# Substitutions in a nanobody designed against a polymer-forming cytoskeletal protein

The target is a polymer-forming cytoskeletal protein from a Dehalococcoidales bacterium.

Target sequence: MVQKEGLNLNLVVDENYPGLLKKGAEYRLDDDLKSDFNIEIKLDKRLVVWGYIDAKRNIKSNQSLKAEGQIKAGYSIDIADGDIESYETINAGMDIIASGSVKASYCIEASGSIKAGKMIKSGWDLKSGIDIESGLSIESGEGIKAGGSIKATHDIRSDKRIEAGGDIESGWGIRAVLYISCDGTLSAPYGVFAGVCTWKEIPTDDNIVETRDRKVICRKLICGEVLYGILEEKES

Starting nanobody, numbered sequentially along the chain: QVQLQESGGGLVQPGGSLRLSCAASGDTFDIYAMGWYRQSPGKQRELVATIFYDGVTFHVYSVKGRFTISRENAKNAWYLQMNSLKPEDTGVYYCHALIGRKGESWGQGTQVTVSS

Predicted starting complex, target first:
Amino acid sequence: MVQKEGLNLNLVVDENYPGLLKKGAEYRLDDDLKSDFNIEIKLDKRLVVWGYIDAKRNIKSNQSLKAEGQIKAGYSIDIADGDIESYETINAGMDIIASGSVKASYCIEASGSIKAGKMIKSGWDLKSGIDIESGLSIESGEGIKAGGSIKATHDIRSDKRIEAGGDIESGWGIRAVLYISCDGTLSAPYGVFAGVCTWKEIPTDDNIVETRDRKVICRKLICGEVLYGILEEKES
Amino acid sequence: QVQLQESGGGLVQPGGSLRLSCAASGDTFDIYAMGWYRQSPGKQRELVATIFYDGVTFHVYSVKGRFTISRENAKNAWYLQMNSLKPEDTGVYYCHALIGRKGESWGQGTQVTVSS
């Protein structure tokens, strides 16, 4: 059934993979997944890895993929039908693509684009060399930076700064604790807020950010208003 | 259409407290953010506090620790508890709602005067 040319050194995780345990609605592996080539996960349920996942080339999975450690691909990460989540970082030398959500407790970084059919959430920095695109919200506990554009159908929210080399487009609002800057157009029908605390749980009286610039820098605000912060539109 | 009605303003001595209330009526689903603004004599209207649809609150620095915004979703209402009032808090307080693609709605304003 599978046609092979030359030596196939990819790591394939299917139902017969050694040490794979069925645990109700998911598979569990109490080990790392590491390959000098591709890692291909071919399961009918989500996989939970109690370790890290490291492929020197691509990571590809049919279903949701979760790791306690980092998830790193030398090239791309592609989740066909589901989410990807790490309790540490998610890193790709090219693209990170999931039909569901992309979530990490620390950083999410791709040299290419980051695209999720649902939300994108990082506890620390969220960075792409090209675009960041979400079918729901984009949230970061630190900065959001894209070499290209940032697009979400819902909120775009950063606990520090939001920076894009292209456009920033939200279907709802855009909120950043420090500043918002892009080289293209800015769109947020529910409003743009720079210098606004974004934490849901505010443990102290020090929730107000002490920044004086609170700037919103773009070529043109084409939809919505800056409801907190200082709008600076660039002329070309 | 969303209509907003403030209440709770008045005259109070420095150090006193007031609680402002805002009741929303009409087509009130899709409220993204609810807030309070104030306008002091001779100044522009300024944000005081906001509560977003996801429960996150924001208070400007000048009222930090003294004012608290809250909401009661079952009543389509939000509140501004104002403690330790100062003469500089004097002004007209407006409740405000950001209502999705329908834009924004403002109340008529309620006077707060902090004077001995």

All structures and effects described here are computed rather than measured, and real binding may differ.

## Mutant 1

The combination p.Thr57Asn + p.Gly100Ala + p.Arg101Pro + p.Gly103Arg is expected to enhance affinity over the starting nanobody. In CDR3, Arg101 only grazes target Tyr190, whereas Pro101 rests against both Pro189 and Tyr190, plausibly because its compact ring suits these cyclic side chains. Binder Asn57 (CDR2) and Ala100 remain marginal, and Arg103 makes no lasting contact.

Elsewhere, binder Tyr32 gains a hydrogen bond to the backbone of target Gly173, while binder Leu98 leaves target Leu227. All four substitutions are carried forward as the parent.

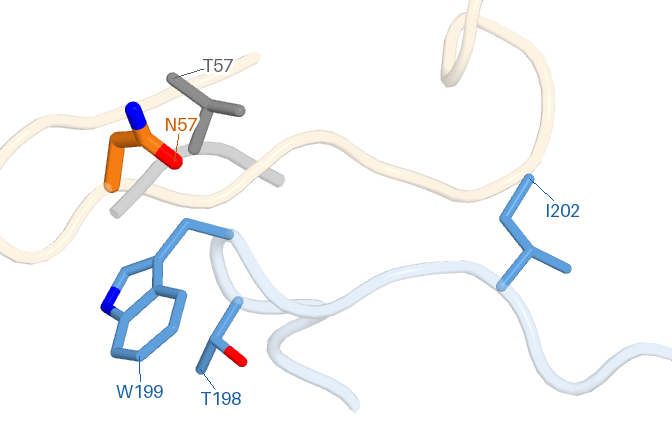
The p.Thr57Asn site, with the old side chain in gray, the new one in orange, and target Thr198, Trp199 and Ile202 in blue. Only one of the repeated predictions is pictured each time, with dashes for its possible hydrogen bonds; the description keeps to bonds found in a majority of the models.

## Mutant 2

With p.Phe52Ala + p.Phe58Leu + p.Ile99Phe + p.Ala100Gly, the predicted effect is strongly negative. In the parent's CDR2, Phe52 lies against target Arg175 and Phe193, and Phe58 covers target Val196 and Cys197. The mutant cannot be placed reliably on the target. Removing these aromatic rings may cost important packing, although the CDR3 substitutions could also contribute. The parent is retained.

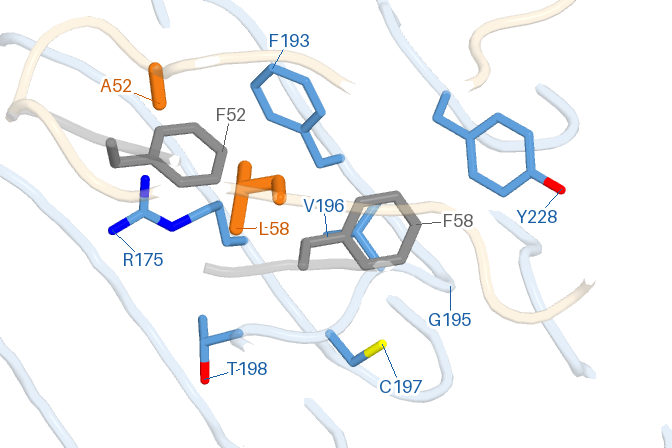
Substitutions p.Phe52Ala + p.Phe58Leu near target Arg175, Phe193, Val196 and Cys197.

## Mutant 3

The CDR2 set p.Asp54Ser + p.Val56Arg + p.Phe58Ile is predicted to be severely damaging. It removes the salt bridge from binder Asp54 to target Arg175 and puts a positive charge where binder Val56 meets target Arg157. Repulsion from these arginines is a reasonable inference, but no dependable binding geometry emerges to support it. None of the substitutions is kept.

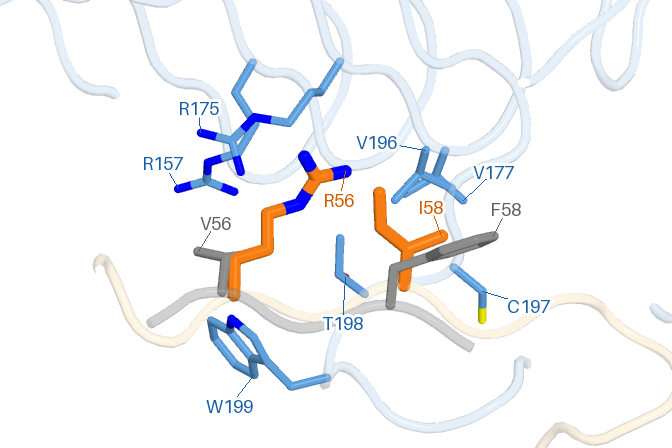
Substitutions p.Val56Arg + p.Phe58Ile overlaid on the parent's pose, with target Arg157, Arg175 and Val196.

## Mutant 4

A nanobody carrying p.Phe52Tyr + p.Asp54Glu + p.Asn57Leu is predicted to bind far more weakly. The parent's Phe52 and Asp54 both engage target Arg175, while its Asn57 skims target Thr198 and Trp199. An added hydroxyl and a longer acid might fit poorly around the arginine, but the mutant's orientation is too uncertain to tell. The parent stands.

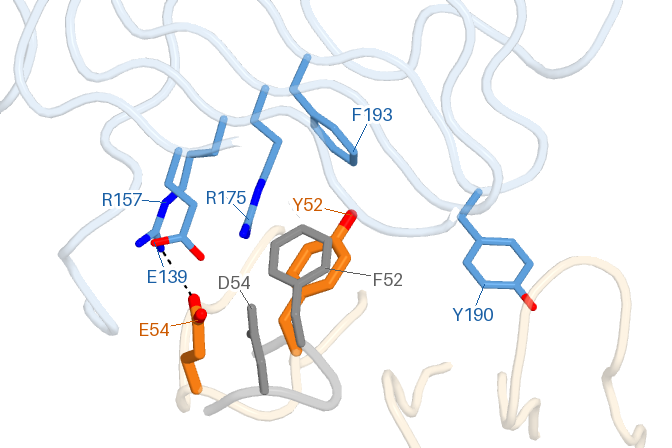
Substitutions p.Phe52Tyr + p.Asp54Glu with target Glu139, Arg157, Arg175 and Phe193.

## Mutant 5

Together, p.Asp54Glu + p.Phe58Met + p.Ala100Asn + p.Pro101Phe are expected to reduce affinity sharply and are discarded. They alter the salt bridge to target Arg175, the packing at target Val196 and Cys197, and the proline contact with target Pro189 and Tyr190. No credible complex is obtained. Binder Glu54 is shared with mutant 4, but neither case isolates its effect.

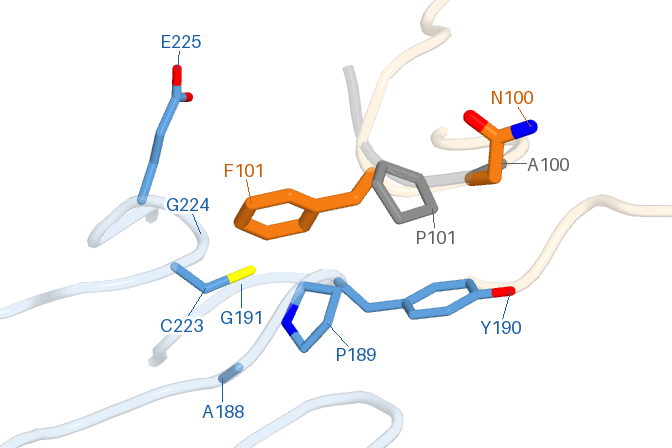
Substitutions p.Ala100Asn + p.Pro101Phe superposed on the parent's pose, near target Pro189 and Tyr190.

## Mutant 6

The predicted effect of p.Val56Ala + p.Asn57Thr + p.Ile99Leu + p.Pro101Gly is negative. The binder shifts, and its Thr57 forms hydrogen bonds with the backbone of target Trp199 and Glu201. However, binder Ala56 lacks the valine's packing against target Arg157, and Gly101 keeps only a faint contact with target Tyr190. The new bonds apparently fail to offset lost packing or a more flexible CDR3. The parent is unchanged.

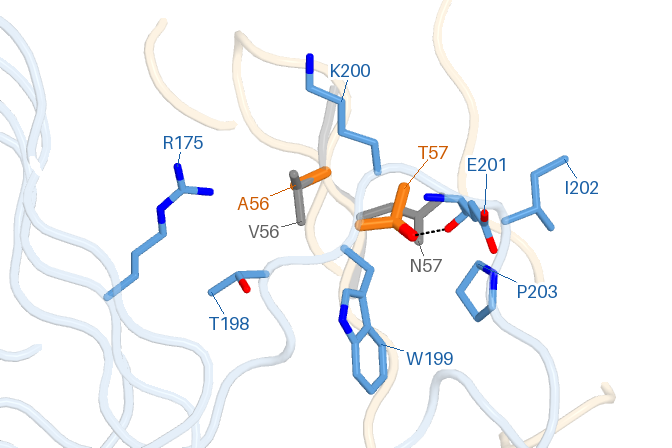
Substitutions p.Val56Ala + p.Asn57Thr, with the parent laid onto the new pose, near target Thr198, Trp199 and Glu201.

## Mutant 7

Introducing p.Thr28Ile + p.Asn57Thr + p.Ala100Pro + p.Pro101Tyr is predicted to be very harmful. Binder Pro100 now leans on target Tyr190, but Tyr101 scarcely reaches it, and binder Tyr32 loses its bond to target Gly173. Binder positions 28 and 57 make little or no contact in either form. A proline one position earlier thus seems not to replace Pro101, and the set is dropped.

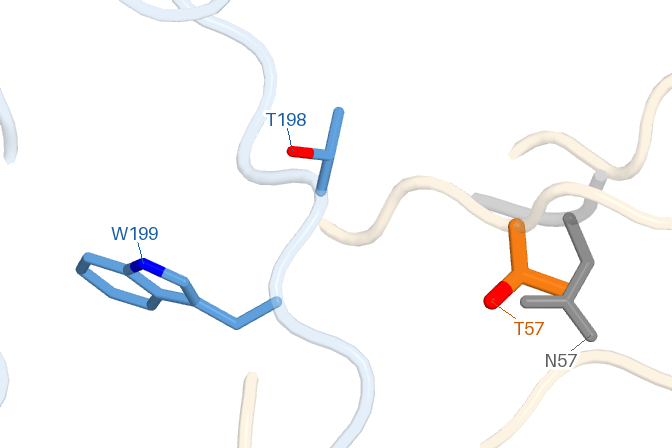
Substitution p.Asn57Thr beside target Thr198 and Trp199.

## Mutant 8

In CDR2, p.Tyr53His + p.Val56Tyr + p.Phe58Ala is predicted to be advantageous. Binder His53 preserves the hydrogen bond to target Asp155 and the packing against target Trp172. Binder Tyr56 adds a hydrogen bond to target Arg157 and reaches target Lys200, while the small Ala58 retains target Val196 but gives up Cys197. This comparison alone cannot assign the benefit to any one substitution. The mutant becomes the parent.

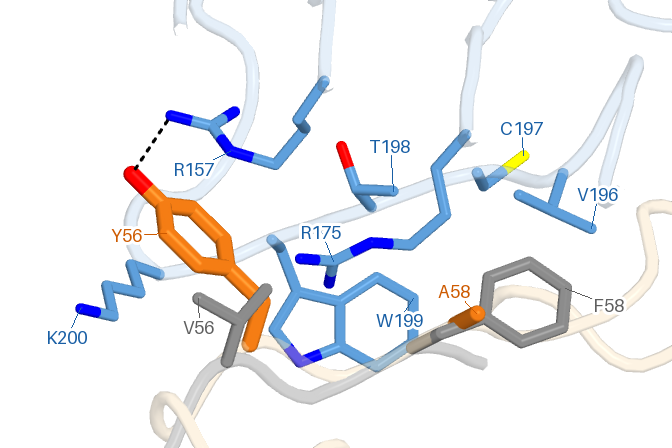
Substitutions p.Val56Tyr + p.Phe58Ala with target Arg157, Val196, Cys197 and Lys200.

## Mutant 9

The reversion p.His53Tyr is expected to reduce affinity. Either ring bonds to target Asp155 and lies against target Trp172, so the contacts do not explain the difference. The smaller imidazole may simply fit better. Histidine is kept, and this isolated comparison suggests that it contributes to the gain in mutant 8.

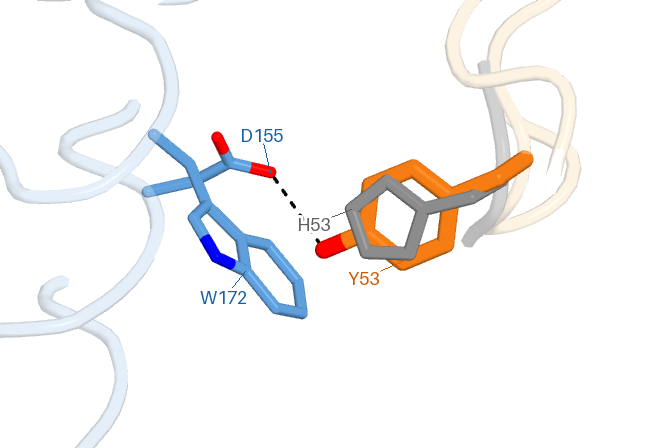
Substitution p.His53Tyr beside target Asp155 and Trp172.

## Mutant 10

On its own, p.Pro101Gln is predicted to be harmful. Glutamine only brushes target Pro189 and Tyr190, where proline sits snugly. A flexible polar side chain probably matches these rings less well, and proline may also hold CDR3 in a suitable shape. The parent keeps Pro101.

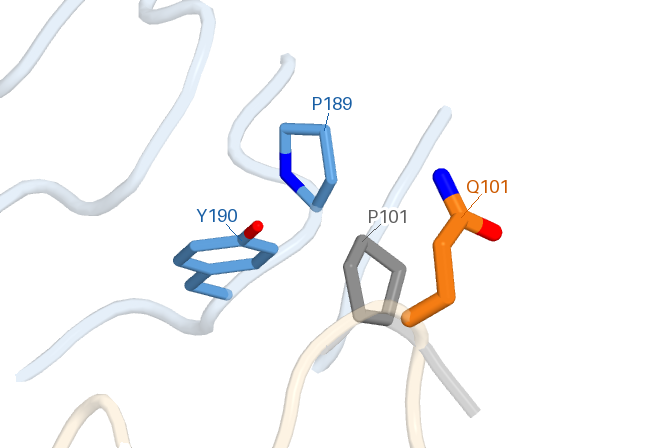
Substitution p.Pro101Gln next to target Pro189 and Tyr190.

## Mutant 11

The CDR3 substitution p.Ile99Leu is predicted to be tolerated, with essentially no change in affinity. Both isomers make only glancing contact with target Tyr190, so the branching of this hydrophobic side chain appears to matter little. The parent continues with Ile99.

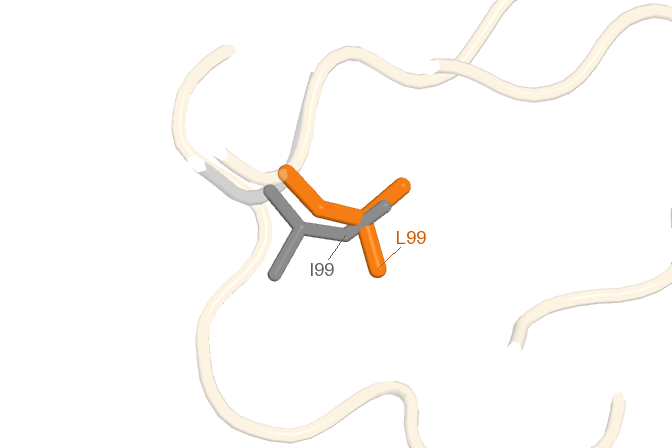
Substitution p.Ile99Leu, with no target residue near enough to be drawn.

## Mutant 12

For p.Tyr32Met + p.Ala58Tyr + p.Ala100Met + p.Pro101Leu, the predicted effect is strongly negative. In the parent's CDR1, Tyr32 hydrogen-bonds to target Asp155 and the Gly173 backbone while nestling against Trp172 and Tyr190. Methionine offers neither the hydroxyl nor the ring. That loss is a plausible cause, but binder Pro101 is also removed and both alanines are enlarged. The mutant has no well-defined placement and is not carried forward.

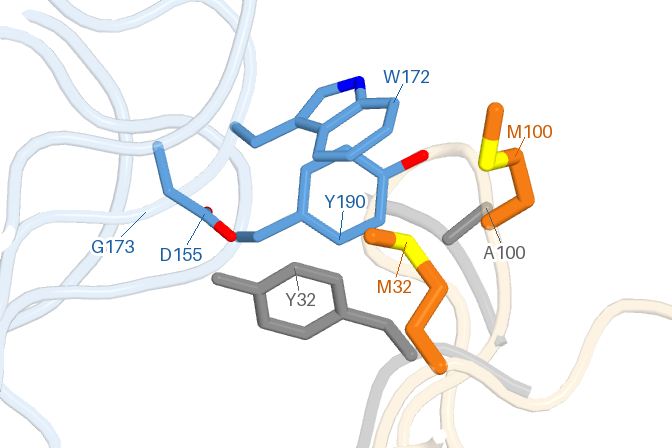
Substitutions p.Tyr32Met + p.Ala100Met laid onto the parent's pose, with target Asp155, Trp172, Gly173 and Tyr190.

## Mutant 13

With p.Phe52Met, the nanobody is predicted to bind more weakly. Methionine maintains contact with target Arg175 but not with target Phe193. Nearby, target Arg157 gains a salt bridge to binder Asp54 and loses its hydrogen bond to binder Tyr56. A flat aromatic ring seems better able to span the arginine and the phenylalanine, and Phe52 stays.

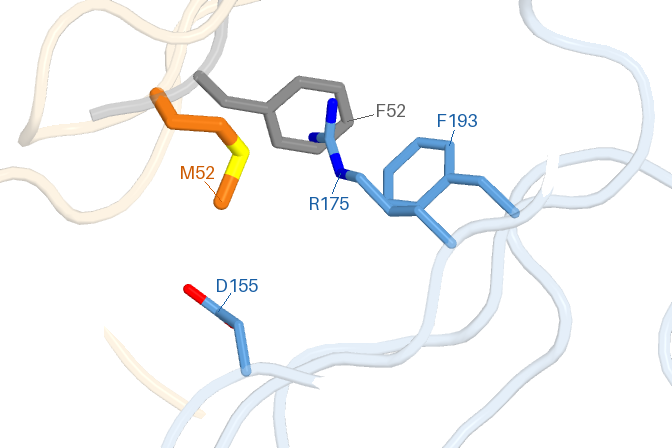
Substitution p.Phe52Met among target Asp155, Arg175 and Phe193.

## Mutant 14

The reversion p.Tyr56Val is expected to enhance affinity. Valine settles against target Thr198, giving up the tyrosine's hydrogen bond to target Arg157 and its packing with Arg157 and Lys200. Binder His59 also loses its packing against target Trp199. These losses do not account for a gain, although a compact side chain may be easier to accommodate. In hindsight, mutant 8 probably improves despite Tyr56. Val56 enters the parent.

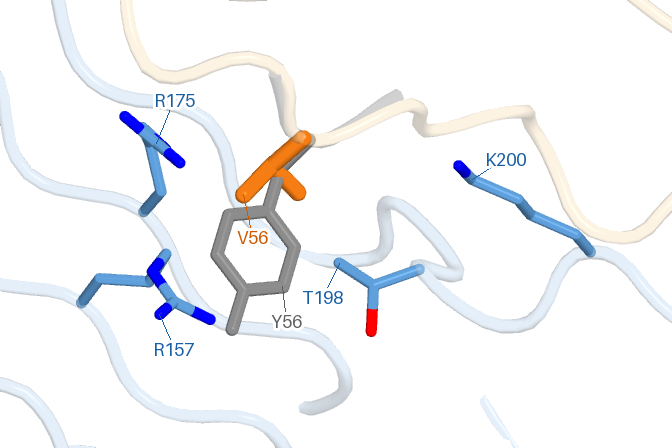
Substitution p.Tyr56Val with target Arg157, Arg175, Thr198 and Lys200.

## Mutant 15

In CDR1, p.Asp30Gly is predicted to be helpful. Neither residue contacts the target persistently, but binder Asp54 gains a salt bridge to target Arg157, and framework Tyr61 gains packing against target Pro203. The effect is presumably indirect, arising from greater backbone freedom or the removal of a negative charge. Gly30 is carried forward.

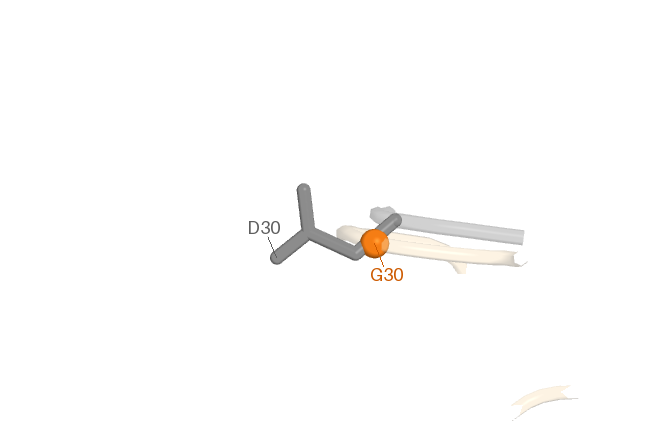
Substitution p.Asp30Gly, with no target residue within drawing distance.

## Mutant 16

Combining p.Phe52Tyr + p.Ala58Pro + p.Ile99Tyr + p.Pro101Lys is predicted to be highly damaging. Binder Tyr52 and Pro58 keep their predecessors' partners and Tyr99 stays peripheral, but Lys101 hardly engages target Pro189 and Tyr190. The binder also loses the links from its Tyr32, Asp54 and Val56 to target Gly173, Arg157 and Thr198, respectively.

New contacts from binder Tyr61 to target Asp205 and Arg212, and from binder Leu98 to target Leu227, apparently do not compensate. The parent is retained.

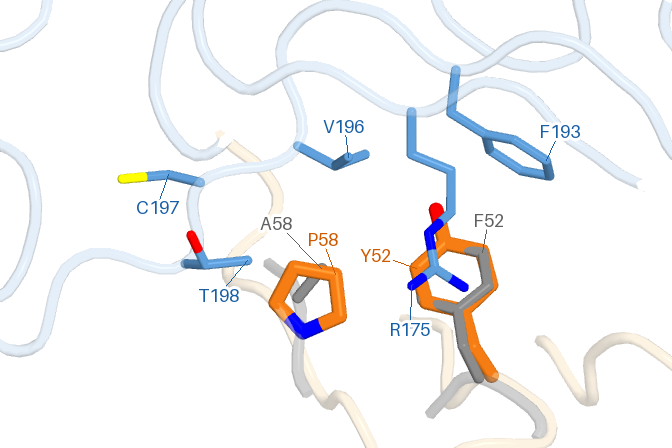
Substitutions p.Phe52Tyr + p.Ala58Pro near target Arg175, Phe193 and Val196.

## Final design and predicted preferences

The best design is mutant 15, which has a confidently modelled interface and is predicted to bind far more tightly than the starting nanobody. It carries p.Asp30Gly + p.Tyr53His + p.Thr57Asn + p.Phe58Ala + p.Gly100Ala + p.Arg101Pro + p.Gly103Arg.

Final sequence: QVQLQESGGGLVQPGGSLRLSCAASGDTFGIYAMGWYRQSPGKQRELVATIFHDGVNAHVYSVKGRFTISRENAKNAWYLQMNSLKPEDTGVYYCHALIAPKRESWGQGTQVTVSS

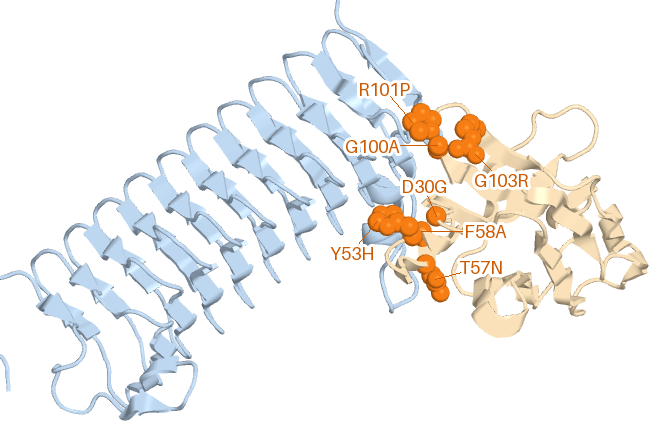
The whole final complex, with the target in pale blue, the binder in pale orange and side chains that differ from the start as orange spheres.

The predictions favor ring-shaped side chains at the main contact sites. Binder Tyr32 and His53 combine hydrogen bonding to target Asp155 with packing against Trp172. Binder Phe52 spans target Arg175 and Phe193, and binder Pro101 meets target Pro189 and Tyr190. Single substitutions support histidine, phenylalanine and proline at these sites, whereas the case for Tyr32 rests mainly on its contacts.

An aspartate at binder position 54 appears to suit target Arg157 and Arg175, despite the nearby target acids Glu139 and Asp155. Valine is preferred to tyrosine at binder position 56, and glycine to aspartate at 30. Alanine suffices at 58, though it is never tested alone. The framework extends the interface, with Leu47 and Val60 against target Tyr228, Tyr61 against target Pro203, Ile208 and Thr211, and Lys64 bonded to the backbone of target Trp199. Binder His59 adds a main-chain hydrogen bond to target Cys197.

The predictions argue against replacing binder Phe52 or Pro101 and, less directly, against disturbing Tyr32 or Asp54 or placing positive charge beside the target's arginines. They also give no reason to enlarge a side chain merely to gain a hydrogen bond.